Designing a minibinder against a Helicobacter dihydroneopterin aldolase/epimerase domain

The surface covered by the binder comprised one face of a helix, the loop and strand following it, and the C-terminal tail of a dihydroneopterin aldolase/epimerase domain-containing protein from an unclassified Helicobacter. The binder was a helical protein of 66 residues. All structures and outcomes here were computed, so they are predictions of binding and not measurements.

Target sequence: MVFTLVIDSKLKAVIGILDSEAKPQALKLKAKIKYEYENTNKAYLNYASILRCIESRLEEGGYGLLEDALLDISRLLFIKYPSIKSLDLSLIKLEIIEGAKVGARLKIKNSELF

Starting binder: GPEFAKKIDRNDMSPAEQDRAIEQMLELLDSGLSAAEILDVLENNPELYAMASDDALRGLEERAAQ

Folding the sequences together gives this model.
Amino acid sequence: MVFTLVIDSKLKAVIGILDSEAKPQALKLKAKIKYEYENTNKAYLNYASILRCIESRLEEGGYGLLEDALLDISRLLFIKYPSIKSLDLSLIKLEIIEGAKVGARLKIKNSELF
Amino acid sequence: GPEFAKKIDRNDMSPAEQDRAIEQMLELLDSGLSAAEILDVLENNPELYAMASDDALRGLEERAAQ
């Protein structure tokens, strides 16, 4: 049975190539994570673990581009959580441009990982 | 083939072993190797093979066959 885990979270990270981006900025994370679930497998998707994994990667990564962060996070999640079938991840800069929210979105299947 | 890759259950690996295998997989993804070359590495490294999902292996095999 395939379920979709939904995450909508506000977080802070250092990300970007602009001088104004050298300090942590507010980001919105939107995630839809399709995964295989069977009660008899005892393999469940721990959403708190996934959210912490994403936050830790952003804290450690020092990314310039949102696209690179999304790709790295996607690869990490597919490897760490093999029940994940596909990812639909968005990272949105909330405060970089007055009156605008600017971000990137990656939709990718586990079969496309390599 | 895959007969040379011993199947290790990833859940029998310690957390530290899993973390190391994850790091090695991420390095492999950044290596510039072809799908066929990546499959060869996985088939000769049981702990890396264990971290790849069935979907990822199938996708990789499809790309290597092209």

The binder's first helix lay across target Arg75, Leu76, Ile79 and Lys80, while its fourth met target Lys85, Asn110, Ser111 and the terminal Phe114. Each variant carried edits to the working design, the best binder so far, and was compared with it.

1. Leu26Tyr + Ala56Phe. Leu26, in the binder's first helix, rested on target Arg75, Leu76 and Ile79; Ala56, in the fourth, touched target Phe114. Predicted binding was sharply reduced, and the starting sequence remained the working design. The variant had no reliable pose, perhaps because the rings were too large for these spaces.

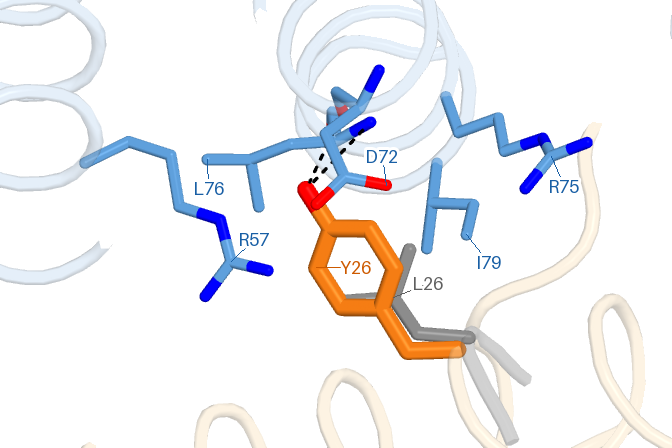
Leu26Tyr near target Arg75, Leu76 and Ile79, with the old side chain gray, the new one orange and target residues blue. The close-ups each come from a single predicted structure, whose polar contacts are dashed; a bond that most other predictions lack is treated as absent in the text.

2. Leu29Gln + Ala56Leu + Leu60Lys. All three original residues touched target Phe114, and Leu29 also reached target Arg75 and Leu113. This variant was expected to be a much weaker binder and could not be placed with confidence. Polar side chains probably made a poor lining for a phenyl ring.

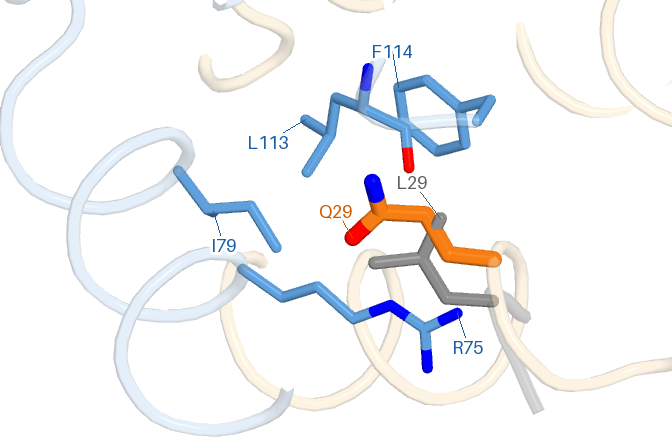
Leu29Gln, overlaid on the earlier pose, with target Arg75, Leu113 and Phe114.

3. Arg10Phe + Leu60Ile. From a binder loop, Arg10 hydrogen-bonded to the backbone of target Ile79 and Lys80 and lay against target Pro82; Leu60 touched target Phe114. Predicted binding fell steeply, leaving no dependable pose. Phenylalanine cannot make those hydrogen bonds, though the branched isoleucine may also have fitted badly.

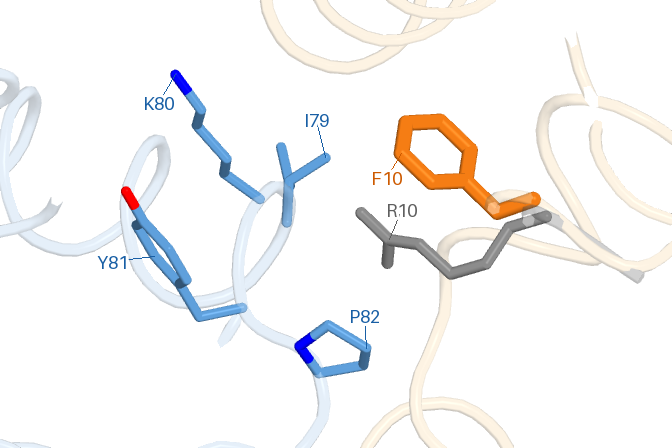
Arg10Phe, overlaid on the earlier pose, with target Ile79, Lys80 and Pro82.

4. Met51Val + Gly59Tyr. Met51, in the third helix, contacted target Ile79, and Gly59, in the fourth, grazed target Ser111. The result was a far weaker predicted binder of uncertain placement. Valine may have been too short, or tyrosine too bulky.

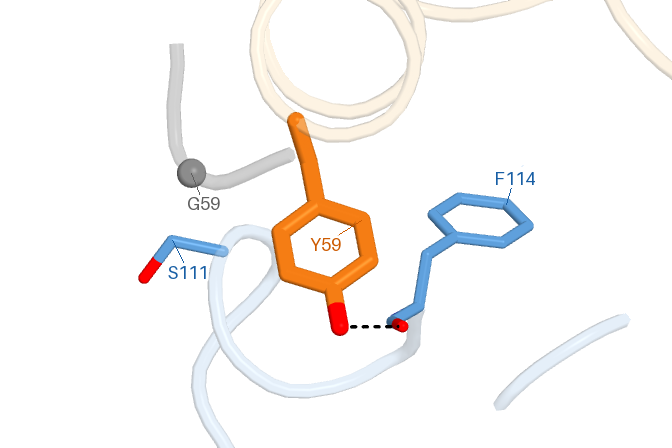
Gly59Tyr beside target Ser111 and Phe114.

5. Ile22Arg + Leu26Ile + Asp55Gly. Ile22 and Leu26 flanked target Ile79, while Asp55 formed a salt bridge with target Lys85. Predicted binding was greatly reduced, and no convincing complex emerged. Plausibly, arginine was unwelcome beside target Lys80, while glycine both removed the bridge and loosened the fourth helix.

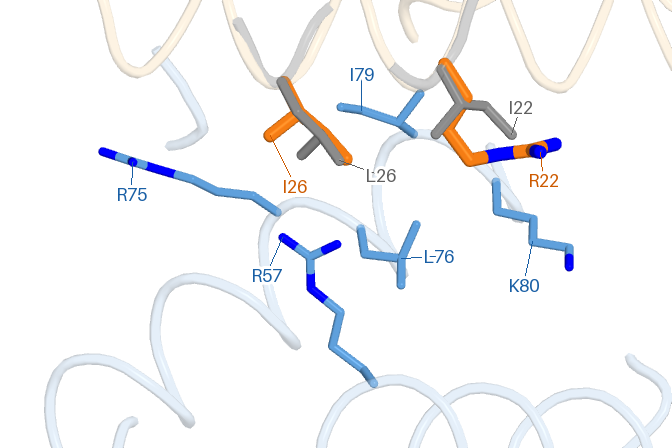
Leu26Ile and Ile22Arg, overlaid on the earlier pose, with target Leu76, Ile79 and Lys80.

6. Asp30Pro + Asp55Glu. The two aspartates paired with target Arg75 and Lys85, respectively. Much weaker binding was predicted, without a trustworthy pose. Proline removes a charge and disrupts helices, making it the likelier cause, but the longer glutamate could not be excluded.

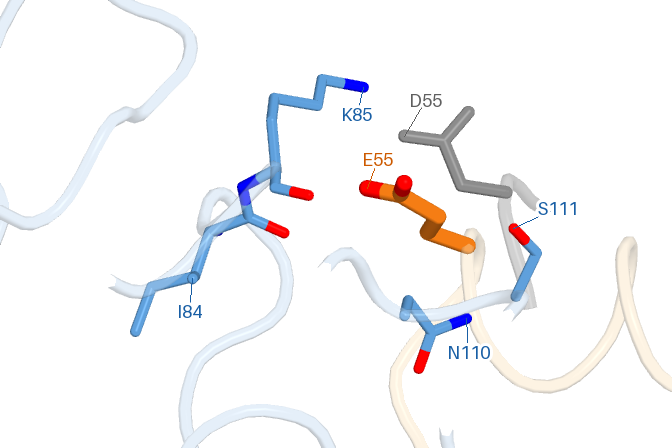
Asp55Glu near target Lys85, Asn110 and Ser111.

7. Ile38Val + Met51Trp + Arg63Met. Ile38, in the second helix, touched target Phe114, Met51 touched target Ile79, and Arg63 hydrogen-bonded to the backbone of target Ser111. Predicted binding was improved, and this became the working design. Val38 kept its contact, Trp51 lay on target Lys80 and Pro82, and Met63 joined binder Leu28 as a new neighbour of target Phe114. Extra nonpolar packing may have outweighed the loss of the hydrogen bonds from binder Arg10 and Arg63.

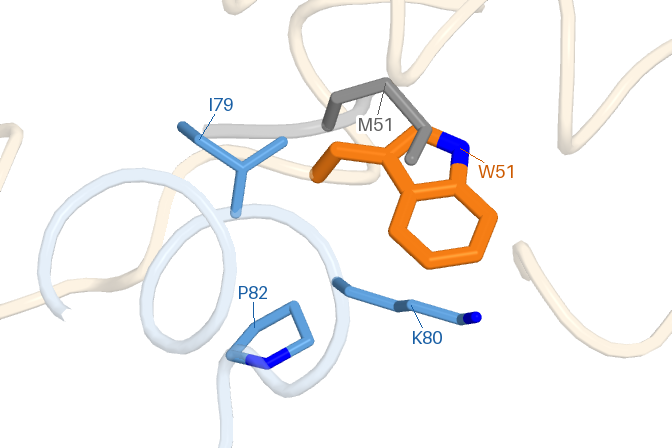
Met51Trp with target Ile79, Lys80 and Pro82.

8. Leu26Gln + Leu29Tyr. Leu26 now sat on target Leu76, and Leu29 spanned target Arg75, Ile79, Leu113 and Phe114. The variant was expected to bind far more weakly, and its position was unresolved. These largely nonpolar sites probably offered little to an amide or a bulky phenol.

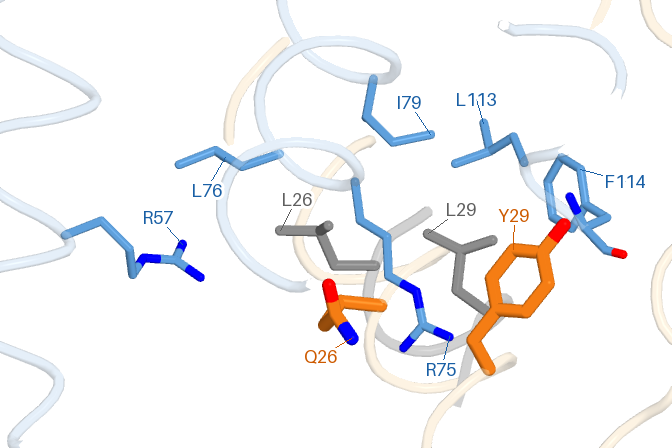
Leu29Tyr and Leu26Gln, overlaid on the earlier pose, with target Leu76, Ile79 and Phe114.

9. Val38Ile + Met63Lys. Both outgoing residues touched target Phe114. The variant was expected to be a stronger binder and took over as the working design. Ile38 and Lys63 kept those contacts, and Lys63 added a hydrogen bond to the backbone of target Phe114; binder Leu42 moved onto that residue as Leu28 left it. Lysine probably suited a chain terminus, offering a nonpolar stem and a positive tip, although the restored isoleucine may have contributed.

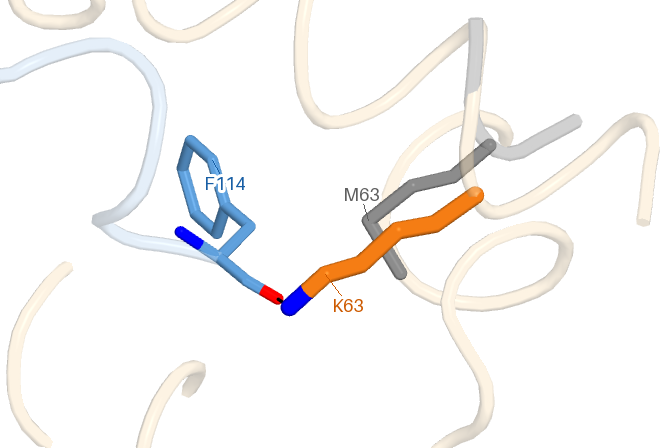
Met63Lys beside target Phe114.

10. Leu29Phe + Ser53Ala + Gly59Phe. Leu29 bridged the target's helix and tail, Ser53 in a binder loop hydrogen-bonded to target Asn110, and Gly59 brushed target Ser111. Predicted binding dropped heavily, with no credible pose. Crowding by either ring, or loss of the hydroxyl, could have been responsible.

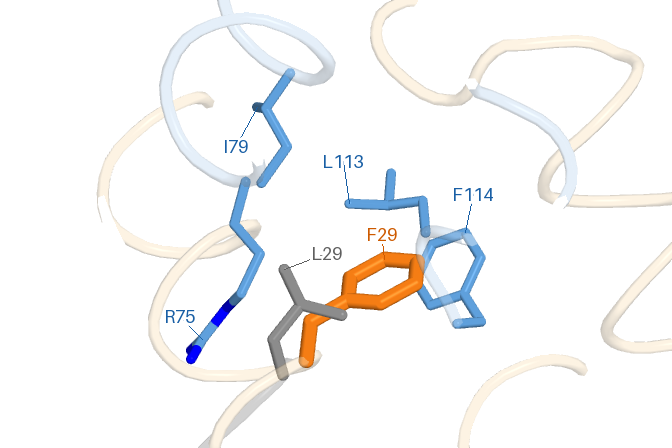
Leu29Phe, overlaid on the earlier pose, with target Arg75, Ile79 and Phe114.

11. Leu26Met + Leu29Trp + Lys63Arg. The leucines shared target Arg75 and Ile79, and Lys63 held target Phe114. Predicted binding was much reduced, although a complex was still modelled. Met26 additionally reached target Asp72, but Trp29 lacked the contact with target Ile79. Arg63 kept the hydrogen bond without packing against target Phe114, which also lost binder Leu42. The larger side chains may have loosened the fit around the tail.

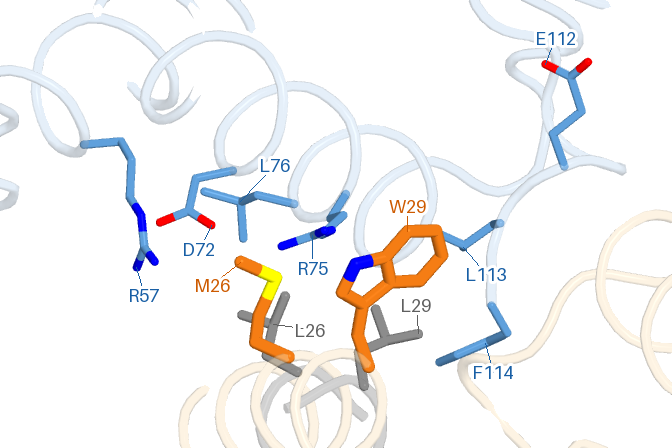
Leu29Trp and Leu26Met with target Asp72, Arg75, Leu113 and Phe114.

12. Ile22Leu + Leu26Arg. Ile22 covered target Ile79 and Lys80; Leu26 covered target Arg75, Leu76 and Ile79. A far weaker binder was predicted, with no settled orientation. A positive charge on a nonpolar patch next to target Arg75 seemed the more probable cause.

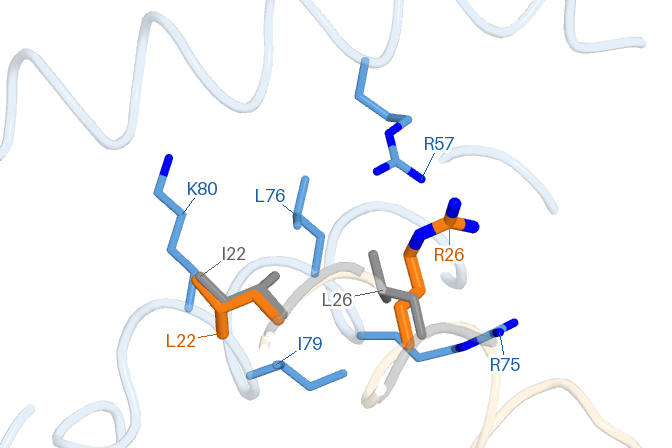
Leu26Arg and Ile22Leu, overlaid on the earlier pose, with target Arg75, Leu76 and Ile79.

13. Ile38Val + Ser53Thr. Ile38 touched target Phe114, while Ser53 lay on target Pro82 and hydrogen-bonded to target Asn110. Predicted binding was reduced. Both replacements kept those interactions, but binder Leu29, Leu42 and Trp51 lost target Ile79, Phe114 and Lys80, respectively. Small shifts in packing may have spread outward. Valine had also appeared in the improved seventh variant, so its own effect was unclear.

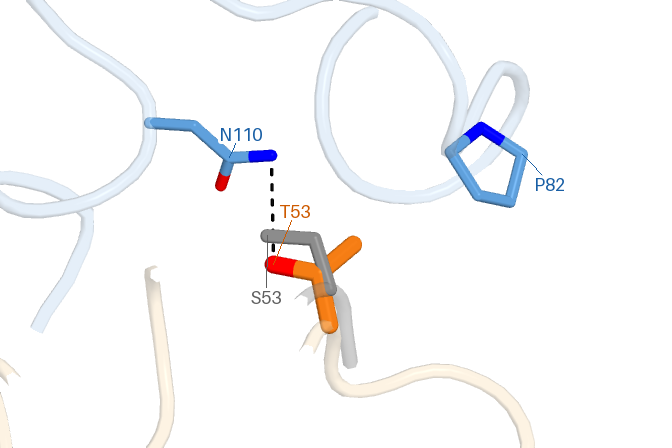
Ser53Thr with target Pro82 and Asn110.

14. Leu26Ala + Leu29Lys + Leu42Val. Leu26 and Leu29 lay on the target helix, and Leu29 and Leu42 touched target Phe114. The variant was expected to be much weaker, and no pose was well supported. Two shortened side chains and an added charge probably stripped away too much hydrophobic contact.

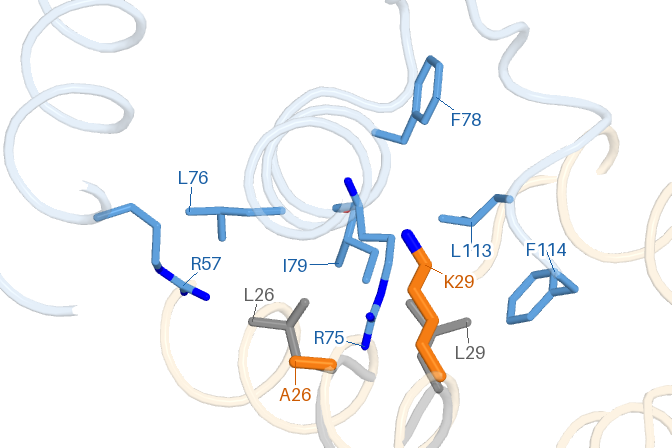
Leu29Lys and Leu26Ala, overlaid on the earlier pose, with target Arg75, Ile79 and Phe114.

15. Leu29Trp + Asp55Glu + Ala56Leu. Leu29 and Ala56 both met target Leu113 and Phe114, and Asp55 paired with target Lys85. Predicted binding suffered a large loss, and the placement was unreliable. Every edit added bulk, suggesting little spare room around the tail.

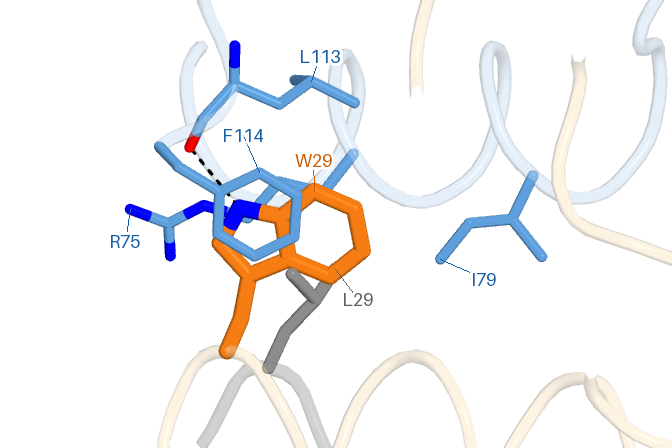
Leu29Trp with target Arg75, Leu113 and Phe114.

16. Arg10Ser + Asn11Trp. At this stage Arg10 only rested on target Pro82, and its loop neighbour Asn11 had no persistent partner. Predicted binding was strongly reduced, with no clear pose. So little contact did not explain the loss; the loop may have changed shape.

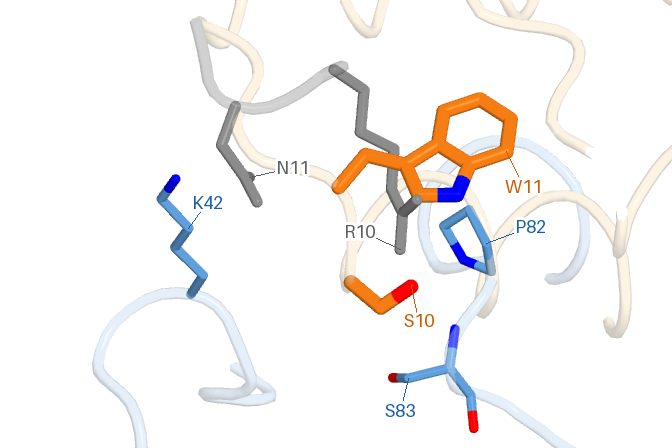
Arg10Ser and Asn11Trp, overlaid on the earlier pose, near target Pro82 and Ser83.

17. Asp55Asn + Lys63Asn. Asp55 formed its salt bridge with target Lys85, and Lys63 hydrogen-bonded to the backbone of target Phe114. The variant was expected to be a far weaker binder. In its modelled complex, Asn55 retained only target Asn110, Asn63 scarcely reached target Phe114, and binder Leu42 and Ala56 lost contacts. Neutral amides apparently could not replace this pair of charged anchors.

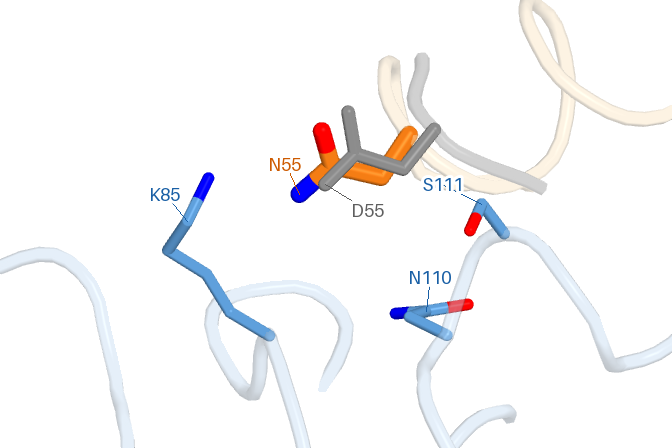
Asp55Asn with target Lys85, Asn110 and Ser111.

18. Asn11Pro + Leu42Trp. Asn11 had no regular target contact, whereas Leu42 touched target Phe114 from the second helix. Predicted binding was severely reduced, and the binder could not be positioned reliably. Tryptophan may have filled the space the target's ring needed, or proline may have distorted the loop.

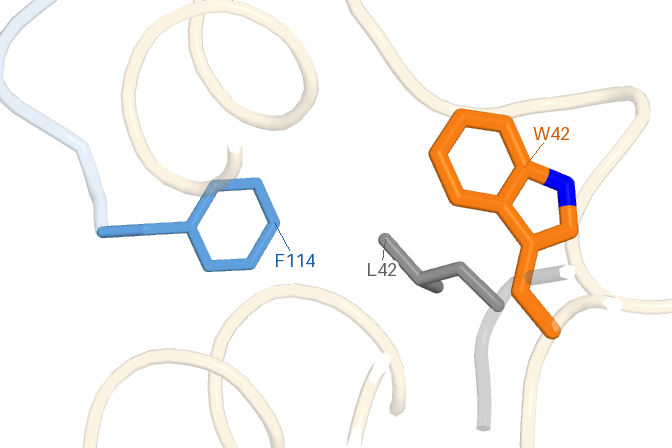
Leu42Trp, overlaid on the earlier pose, beside target Phe114.

19. Glu43Leu + Trp51Met. Glu43, in the second helix, made no lasting target contact; Trp51 lay on target Lys80 and Pro82. Predicted binding was improved, and the variant became the working design. Met51 returned to target Ile79, binder Arg10 regained both backbone hydrogen bonds, and binder Met25 touched target Phe114. Removing the indole may have made room for Arg10. Leu43 stayed off the target, so any contribution from it was presumably indirect.

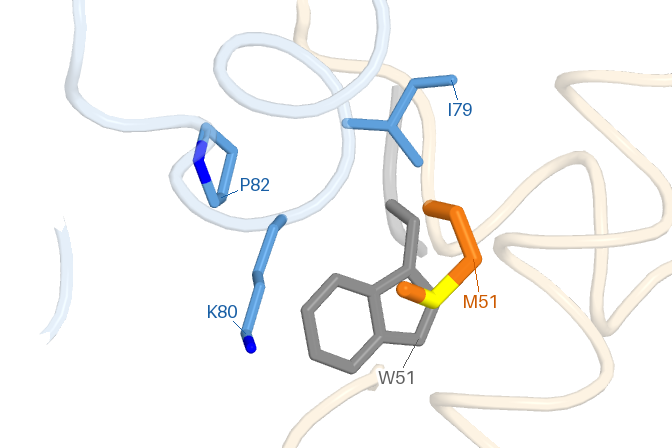
Trp51Met with target Ile79, Lys80 and Pro82.

That last variant was the best overall, with a confidently modelled interface and much stronger predicted binding than the start. Its net edits were only Glu43Leu + Arg63Lys, neither tested alone.

Final binder: GPEFAKKIDRNDMSPAEQDRAIEQMLELLDSGLSAAEILDVLLNNPELYAMASDDALRGLEEKAAQ

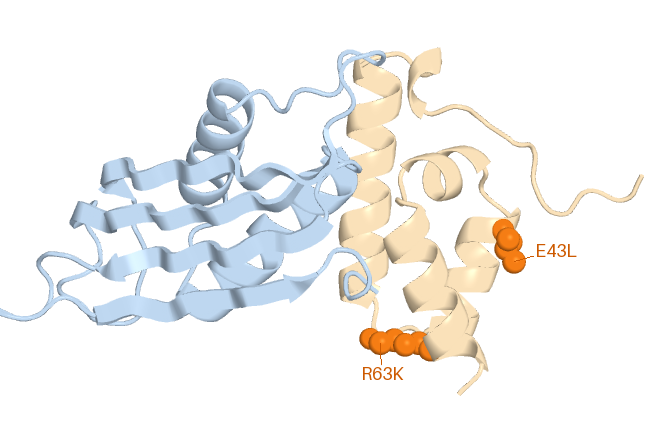
The final complex, with the target pale blue, the binder pale orange and the side chains that differ from the start as orange spheres.

The predictions favored two closely fitted hydrophobic patches. Binder Ile22, Met25, Leu26, Leu29 and Met51 covered the target helix around Ile79. Binder Met25, Leu29, Ile38, Leu42, Ala52, Ala56 and Leu60 surrounded target Phe114. Medium aliphatic side chains suited most of these sites, with small residues retained at binder positions 56 and 59.

Around those patches, the favored polar anchors were binder Arg10 against the backbone of target Ile79 and Lys80, Asp30 against target Arg75 (despite the like charge of nearby target Asp72), Ser53 against target Asn110, Asp55 against target Lys85, and Lys63 against the terminal Phe114. The predictions argued against aromatic or polar replacements for binder Leu26 and Leu29, added bulk at binder positions 42, 56 and 59, and removal of the charged anchors. Because every variant combined edits, these remain inferred patterns and not the effects of single residues.